# Mutating a minibinder against the flagellar export chaperone FliS

The binder covered a largely helical surface of bacterial FliS, where hydrophobic side chains lay among polar and charged ones. All structures and binding effects here came from computation, with nothing measured.

Target sequence: MKNPIREYREVQIQTASQEQLILMMYAHAIKSIQTAREAMPGKKYDVVSNHIIKAQDIVTELMVSLKMEAGPIAQNLYRIYDYVNRRLIEANMKKNPQILDEIEKMLSTLHQTWEEMFKKLGPARDVSAEPGQAQPPGPTDAGGFSVSG

Starting binder: MTEAEEFLESLKEKGMSKETIREFVRKMKKAVEELLEDDTDNEEPKEILEPLMKFLNEVEKLLQ

Predicted starting complex, target first:
Amino acid sequence: MKNPIREYREVQIQTASQEQLILMMYAHAIKSIQTAREAMPGKKYDVVSNHIIKAQDIVTELMVSLKMEAGPIAQNLYRIYDYVNRRLIEANMKKNPQILDEIEKMLSTLHQTWEEMFKKLGPARDVSAEPGQAQPPGPTDAGGFSVSG
Amino acid sequence: MTEAEEFLESLKEKGMSKETIREFVRKMKKAVEELLEDDTDNEEPKEILEPLMKFLNEVEKLLQ
């Protein structure tokens, strides 16, 4: 028999962590770029290439996510991510650390912006601020969370 | 309906308050400005970022 409370918690974590997943993806891509950058002076080009490819894979996952929720902001982010991936290919081909510095700055600026916004929205905090009215279980509406159109 | 109006309505449908939407736009504009100040010689980021800045300005006007 499955534990219903554990199953409920797993669903809540998946729903509440979508924003945290995005932040973790940015952090991992940035870390991979930094690792590749740090490996260039020692000419460890297998490490450089592996970590650039890891960053590209992560950025591609971000692009796929945006495609599903298209809108003007998502369309522009898609174009930024496409640019990032093309520059990462060039950085890997040329072993050019300054391209990595450019891309790290772009991703870090976006990461900080999302992090500041998600803290203000506080996905877990919004859920806990609103749950006092969930009278059939399910809605996170605590009375102030509902928006009437 | 303009793209800015549709975007604003979609955020309101997700339950974002007008003040939260203003802060989102402000933070996005700051990020775009920081990226536009990059001293890279590549013009492609500007071609992506300037239309985004224009769009953010349009949303900001609707929030006034």
């Amino acid at each position: 028999m499955k534990n219903p409370i554990r199953e409920y918690r797993e669903v809540q974590i998946q729903t509440a962590s979508q924003e945290q997943l995005i932040l973790m993806m940015y952090a991992h891509a940035i870390k991979s770029i930094q690792t590749a950058r740090e490996a260039m002076p020692g000419k460890k080009y297998d490490v450089v290439s592996n970590h650039i490819i890891k960053a590209q894979d992560i950025v591609t996952e971000l692009m796929v996510s945006l495609k599903m929720e298209a809108g003007p902001i998502a369309q522009n982010l898609y174009r930024i991510y496409d640019y990032v991936n093309r520059r990462l290919i060039e950085a890997n081909m040329k072993k050019n650390p300054q391209i990595l510095d450019e891309i790290e700055k772009m991703l870090s600026t976006l990461h900080q912006t999302w992090e500041e916004m998600f803290k203000k929205l506080g996905p877990a905090r919004d859920v806990s601020a609103e749950p006092g009215q969930a009278q059939p279980p399910g809605p996170t509406d605590a009375g102030g969370f509902s928006v009437s159109g | 309906m303009t793209e800015a109006e549709e975007f604003l309505e979609s955020l309101k449908e997700k339950g974002m308050s007008k003040e939260t939407i203003r802060e989102f736009v402000r933070k996005m504009k700051k990020a775009v400005e920081e990226l536009l100040e990059d001293d890279t010689d590549n013009e492609e980021p500007k071609e992506i970022l300037e239309p985004l800045m224009k769009f953010l300005n349009e949303v900001e006007k609707l929030l006034q």

The binder's second helix lay along the target's Met106, Thr109, Trp114 and Met117, and its third ran past Pro72, Ile73, Asn76, Arg79 and Tyr83. Below, residues numbered up to 64 belong to the binder, and higher numbers belong to FliS. Each round was compared with the working design, meaning the best one up to that point.

1. With phenylalanine in place of Asn42, predicted affinity was severely compromised. This loop asparagine had hydrogen-bonded to the target's Tyr83, and the variant could not be placed reliably on FliS. A phenyl ring cannot make that bond and may also have been too bulky, so Asn42 stayed.

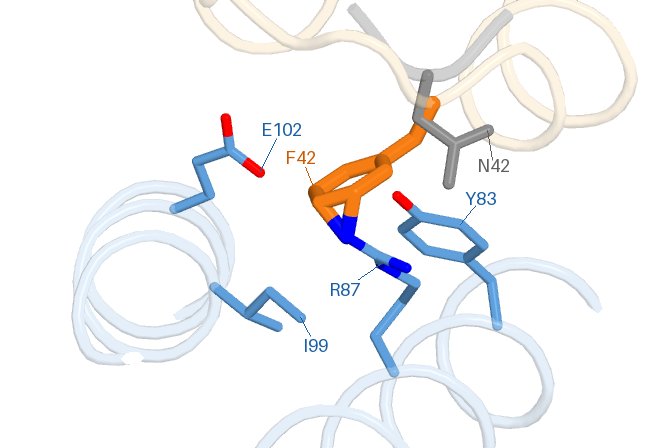
Phenylalanine in place of Asn42 near Tyr83 and Arg87, with the old side chain gray, the new one orange and target residues blue. Each close-up shows one of several predicted models, with close polar atoms joined by dashes; some don't hold up in repeat predictions, and the text doesn't count them.

2. Bearing arginine in place of Leu52, the binder was predicted to bind far less strongly. The leucine, on the third helix, had rested against the target's Asn76, and no dependable complex emerged without it. A long, charged side chain probably suited this close-fitting spot poorly.

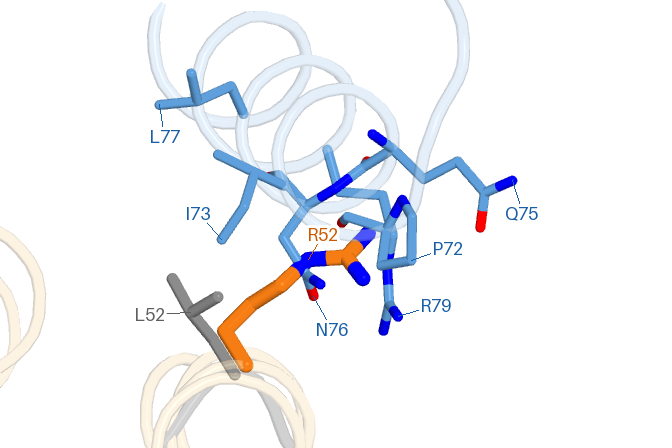
Arginine in place of Leu52, laid onto the earlier design's pose near Ile73, Asn76 and Arg79.

3. Binding-wise, the variant with valine in place of Leu49 was predicted to be impaired. Leucine had only grazed the target's Ile80, while valine sat more firmly against it, so the contacts did not explain the loss. Valine's weaker preference for helices may have mattered, and the leucine was kept.

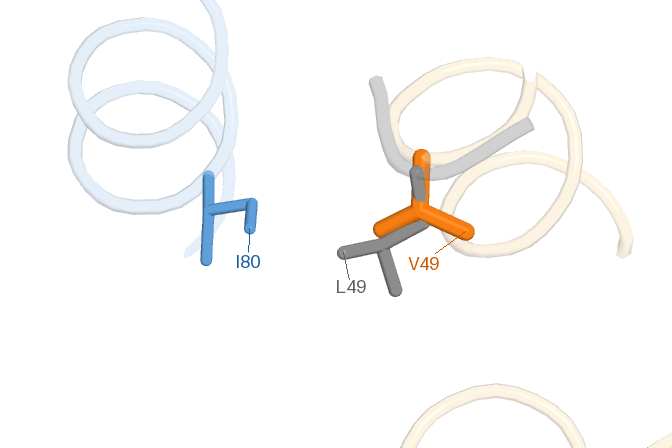
Valine in place of Leu49 beside Ile80, with the old binder laid onto the new pose.

4. If I had to sum up the prediction for lysine in place of Leu52, it would be "much worse". As with arginine, a leucine that had lain against the target's Asn76 gave way to a positive charge, and the binding mode became uncertain. Both results suggested a need for a compact, nonpolar side chain here.

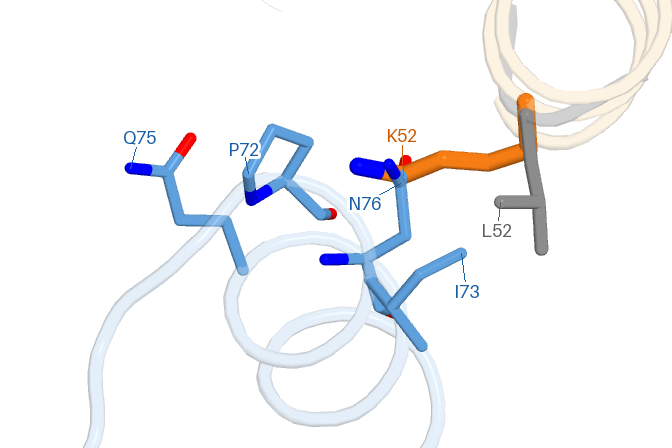
Lysine in place of Leu52, laid onto the earlier design's pose near Pro72, Ile73 and Asn76.

5. Glutamate in place of Met28, together with threonine in place of Glu44, sharply reduced predicted target engagement. Met28 had leaned on the target's Trp114, while Glu44 had touched Tyr83 and formed a salt bridge with Arg86. No convincing complex remained. Putting a charge beside tryptophan and removing an ion pair could each be costly, but their effects could not be separated.

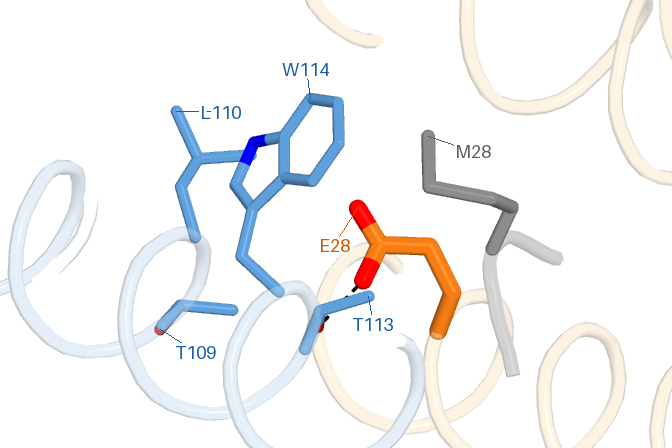
Glutamate in place of Met28, near Leu110, Thr113 and Trp114.

6. For leucine in place of Glu3 plus lysine in place of Thr40, predicted affinity fell steeply. Glu3, on the first helix, had met the target's Pro72, whereas Thr40 sat in a loop with no lasting target contact. The variant had no trustworthy placement, and the old contacts did not reveal which mutation was responsible.

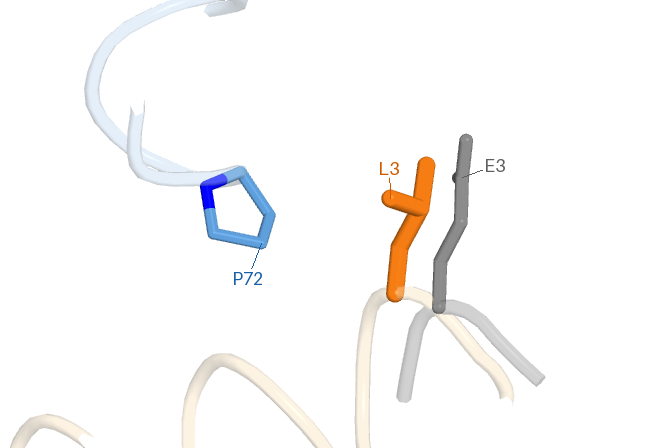
Leucine in place of Glu3, beside Pro72.

7. Bearing leucine in place of Met16, the binder was expected to bind about as strongly as before. This loop residue traded a faint contact with the target's Leu121 for equally faint ones with Ala134, Gln135 and Pro136, while the binder's Phe24 lost touch with Trp114. Either hydrophobic side chain seemed acceptable, and methionine stayed.

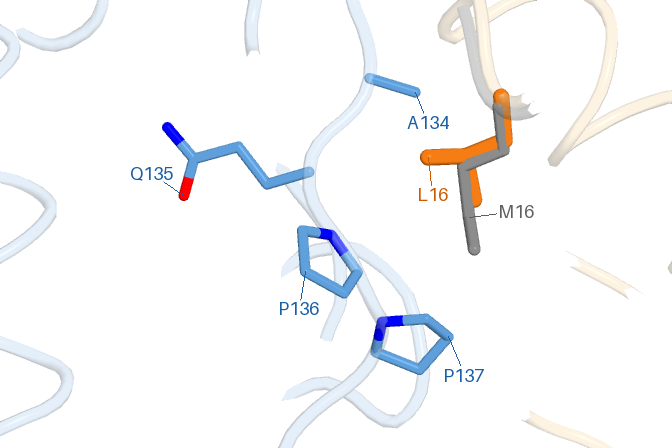
Leucine in place of Met16 near Ala134, Gln135 and Pro136, with the old binder laid onto the new pose.

8. The variant with valine in place of Ala31 was badly impaired in its predicted binding. Alanine, on the second helix, had just brushed the target's Thr109 and Thr113, and with valine the complex could not be modelled with confidence. A light contact need not mean spare room: the branched side chain may have held the helices apart.

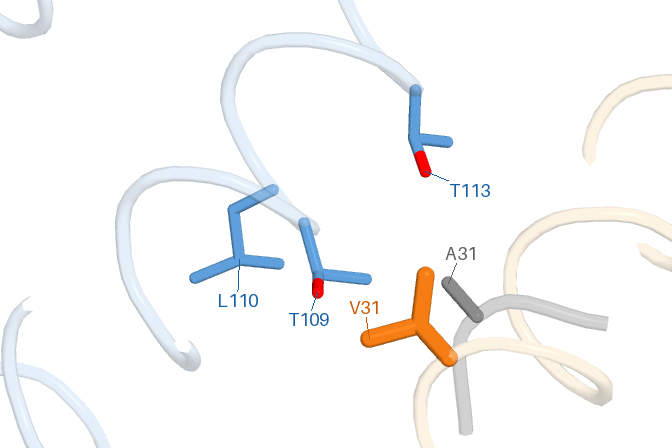
Valine in place of Ala31, facing Thr109, Leu110 and Thr113.

9. In a word, the prediction for glutamine in place of Glu44 was "worse". Glutamine kept the contact with the target's Tyr83 but lost the salt bridge to Arg86, and a new contact between the binder's Leu49 and Ile80 did not compensate. Since the two side chains are nearly the same size, the missing charge was the likely cause.

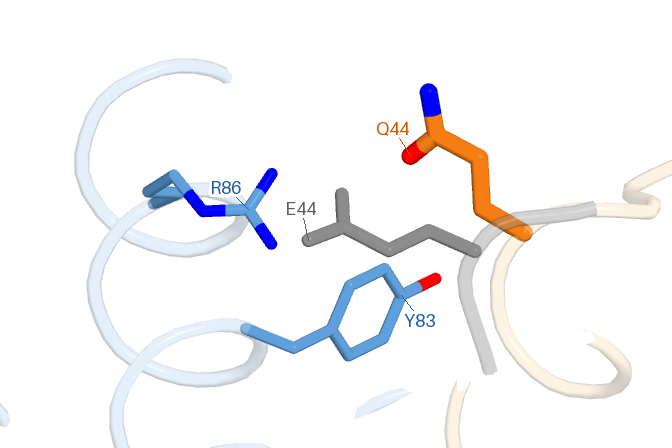
Glutamine in place of Glu44, beside Tyr83 and Arg86.

10. Asparagine in place of Pro51 improved predicted target engagement. Proline had made no consistent contact, and asparagine reached only lightly toward the target's Asn76 and Arg79. The gain may have come mainly from the binder's third helix, since proline lacks the backbone NH needed for helical hydrogen bonding. Asn51 entered the working design.

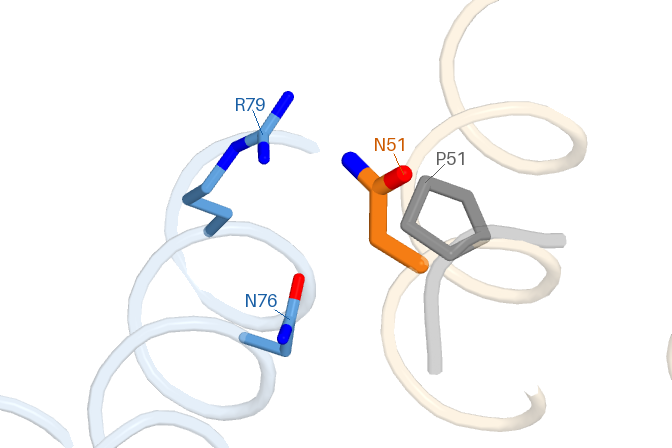
Asparagine in place of Pro51, near Asn76 and Arg79.

11. With aspartate in place of Glu44, predicted affinity was heavily compromised. Both the Tyr83 contact and the Arg86 salt bridge survived, but the binder shifted on the target: Met16 settled against Met117 and Leu121, and Phe24 left Ile73. The shorter acid may have kept its partner only by displacing the binder. Taken with the glutamine result, this suggested that both charge and reach mattered, and Glu44 stayed.

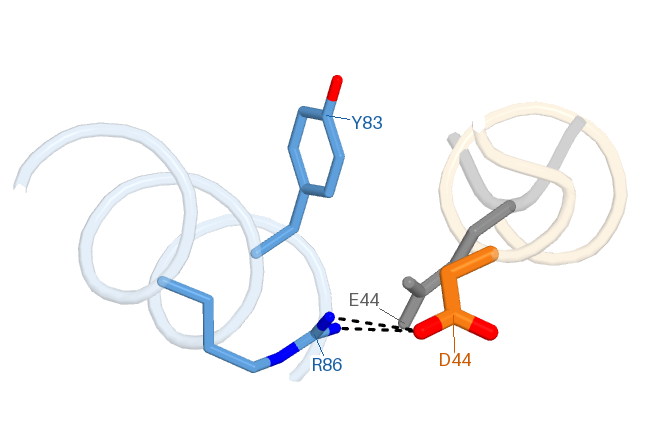
Aspartate in place of Glu44, beside Tyr83 and Arg86.

12. Bearing glutamine in place of Asp38, the binder was predicted to bind more strongly. Aspartate had formed a salt bridge with the target's Lys105. Glutamine gave that up but still lay against the lysine, and it hydrogen-bonded to the backbone of Glu102. The binder's Glu34 also gained contact with Thr109, and Leu35 with Leu110. A longer, neutral amide apparently seated this loop better, and Gln38 was carried forward.

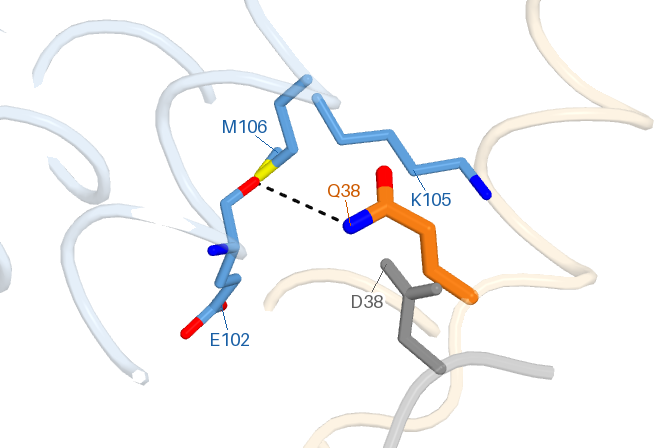
Glutamine in place of Asp38, among Glu102, Lys105 and Met106.

13. Binding-wise, the variant with tyrosine in place of Phe24 and serine in place of Asn51 was essentially unchanged in the prediction. Tyrosine met the same target residues, Ile73, Met117 and Pro137, and serine skimmed Asn76 and Arg79 as asparagine had. Elsewhere, Gln38 moved its hydrogen bond from the backbone of Glu102 to that of Lys105, and Lys27 lost a salt bridge with Glu116. Neither mutation was retained.

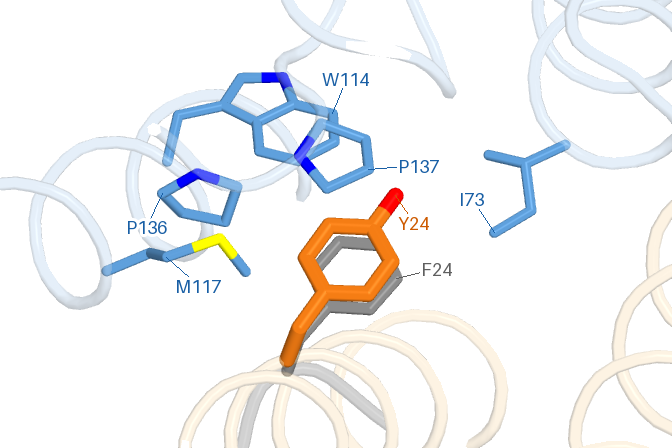
Tyrosine in place of Phe24, near Ile73, Met117 and Pro137.

14. Summed up briefly, the prediction for phenylalanine in place of Gln38 with aspartate in place of Ile48 was "far worse". No reliable binding mode was found. Phenylalanine could not supply glutamine's hydrogen bond to the target's Glu102 backbone, and aspartate put a charge where isoleucine had nestled against Asn76, Arg79 and Ile80. Either change could have done the damage.

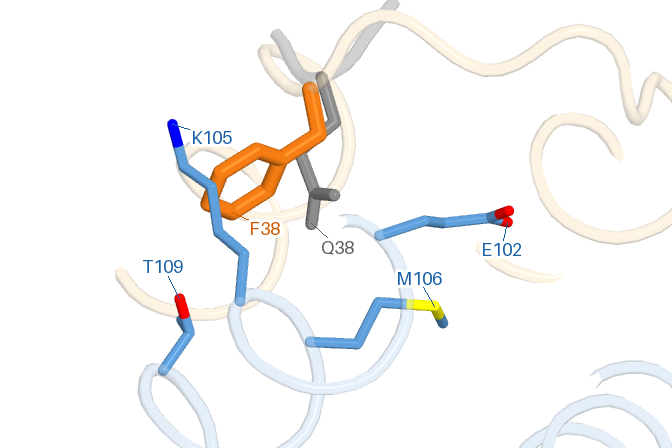
Phenylalanine in place of Gln38, laid onto the earlier design's pose near Glu102, Lys105 and Met106.

15. Histidine in place of Leu11 left predicted target engagement comparable to the working design's. Both side chains lay against Pro137 in a target loop, suggesting that a more polar ring could cover this proline about as well. The leucine remained.

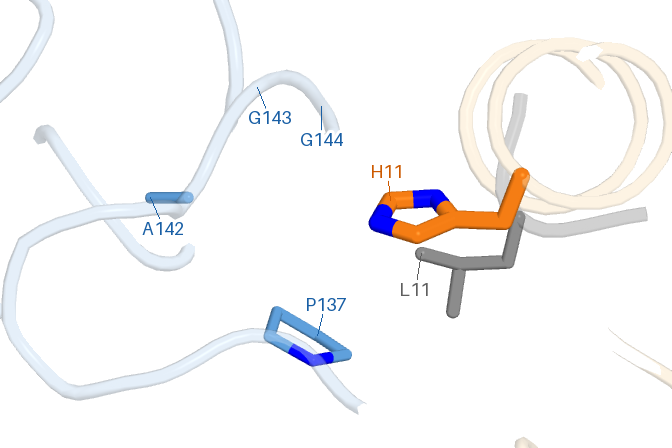
Histidine in place of Leu11, near Pro137 and Ala142.

16. With glutamine in place of Asn42, predicted affinity improved. By this stage asparagine simply rested against the target's Tyr83, and glutamine kept that contact while also reaching Arg87. Unlike the phenylalanine tried earlier, it added length while staying flexible and polar, which probably suited these neighbours. Gln42 joined the working design.

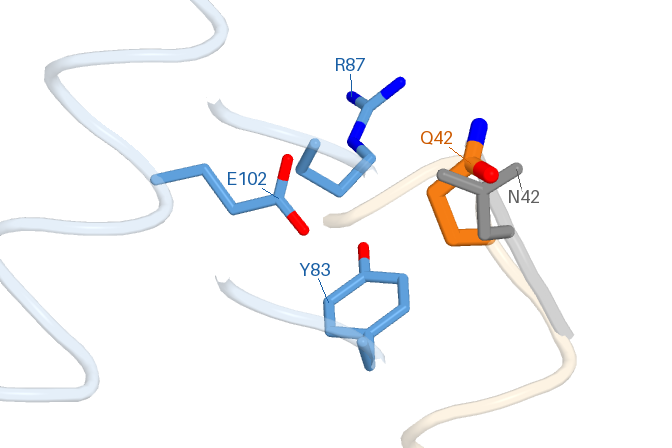
Glutamine in place of Asn42, beside Tyr83 and Arg87.

17. Bearing tyrosine in place of Phe24, this time alone, the binder was expected to bind with roughly unchanged strength. Either ring contacted the target's Ile73, Met117, Pro136 and Pro137. The shared aromatic ring seemed to do the work, with no evident benefit from the hydroxyl, so phenylalanine stayed.

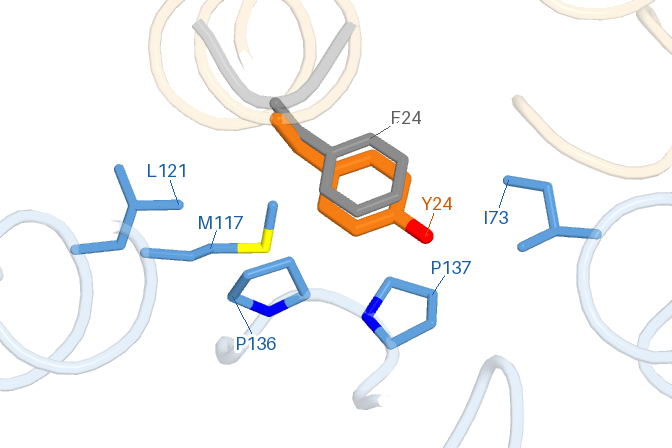
Tyrosine in place of Phe24, among Ile73, Met117, Pro136 and Pro137.

18. The variant with alanine in place of Thr20 and isoleucine in place of Lys27 was improved in its predicted binding. Threonine had sat against the target's Leu121, whereas alanine only brushed Leu121 and Gln133. Lysine had paired with Glu116 and touched Met117, but lay close to the like-charged Lys120. Isoleucine fitted against Glu116 and Met117 without that repulsion, and the binder's Arg26 took over the salt bridge. Glu23 gained contact with Leu121 but came near Glu116's like charge, while Leu35 lost Leu110. Both mutations were kept, and neither could be credited alone.

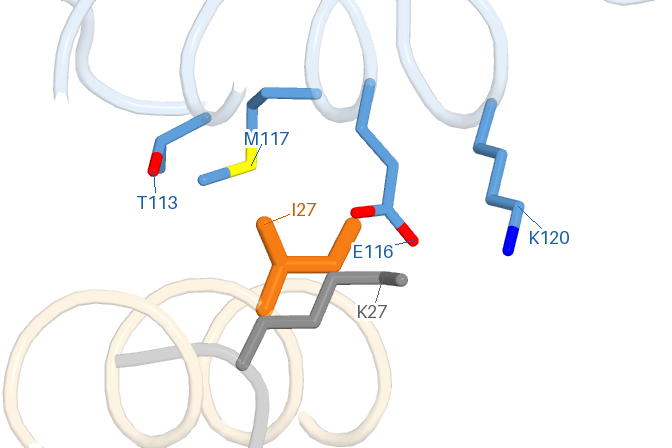
Isoleucine in place of Lys27, near Glu116, Met117 and Lys120.

That last variant was the best overall, carrying Ala20, Ile27, Gln38, Gln42 and Asn51. Its interface was modelled with confidence, and its predicted binding was far better than the starting design's.

Final binder: MTEAEEFLESLKEKGMSKEAIREFVRIMKKAVEELLEQDTDQEEPKEILENLMKFLNEVEKLLQ

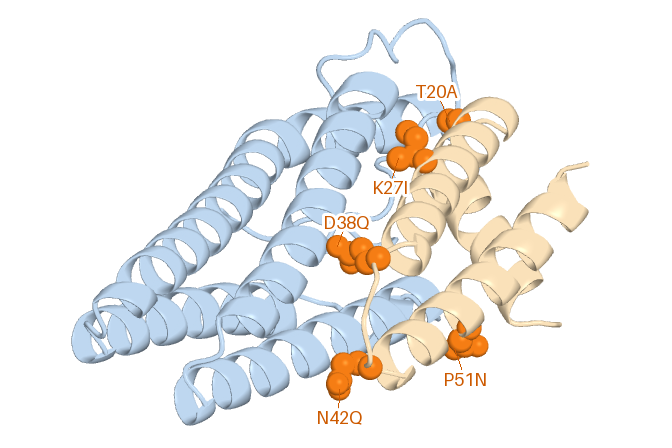
The final complex, with the target pale blue, the binder pale orange and side chains that differ from the start as orange spheres.

Overall, the predictions favored a hydrophobic centre on the binder: an aromatic ring at 24 against the target's Ile73 and Met117, leucine at 52 against Ile73 and Asn76, and a small alanine at 31 facing Thr113. Met28, Leu35, Ile48 and Phe55 filled out that surface, though none was tested alone. Isoleucine at 27 was favored in combination with alanine at 20.

Around the centre, the predictions favored polar side chains with enough reach: glutamate at 44 for the target's Arg86, glutamine at 42 for Tyr83 and Arg87, and glutamine at 38 beside Lys105. Position 51 preferred a small polar residue to proline, and its asparagine ended up hydrogen-bonded to Asn76. In the final model, the binder's Glu23 paired with Lys120, Arg26 and Lys30 paired with Glu116, and the backbone at Gly15 and Met16 bonded to the target loop around Gly132.

The predictions argued against positive charge at 52, valine at 31 or 49, phenylalanine at 42, and shortening or neutralizing Glu44. Salt bridges had to be judged individually, since the one to the target's Arg86 appeared valuable while the one to Lys105 could be traded for a better fit.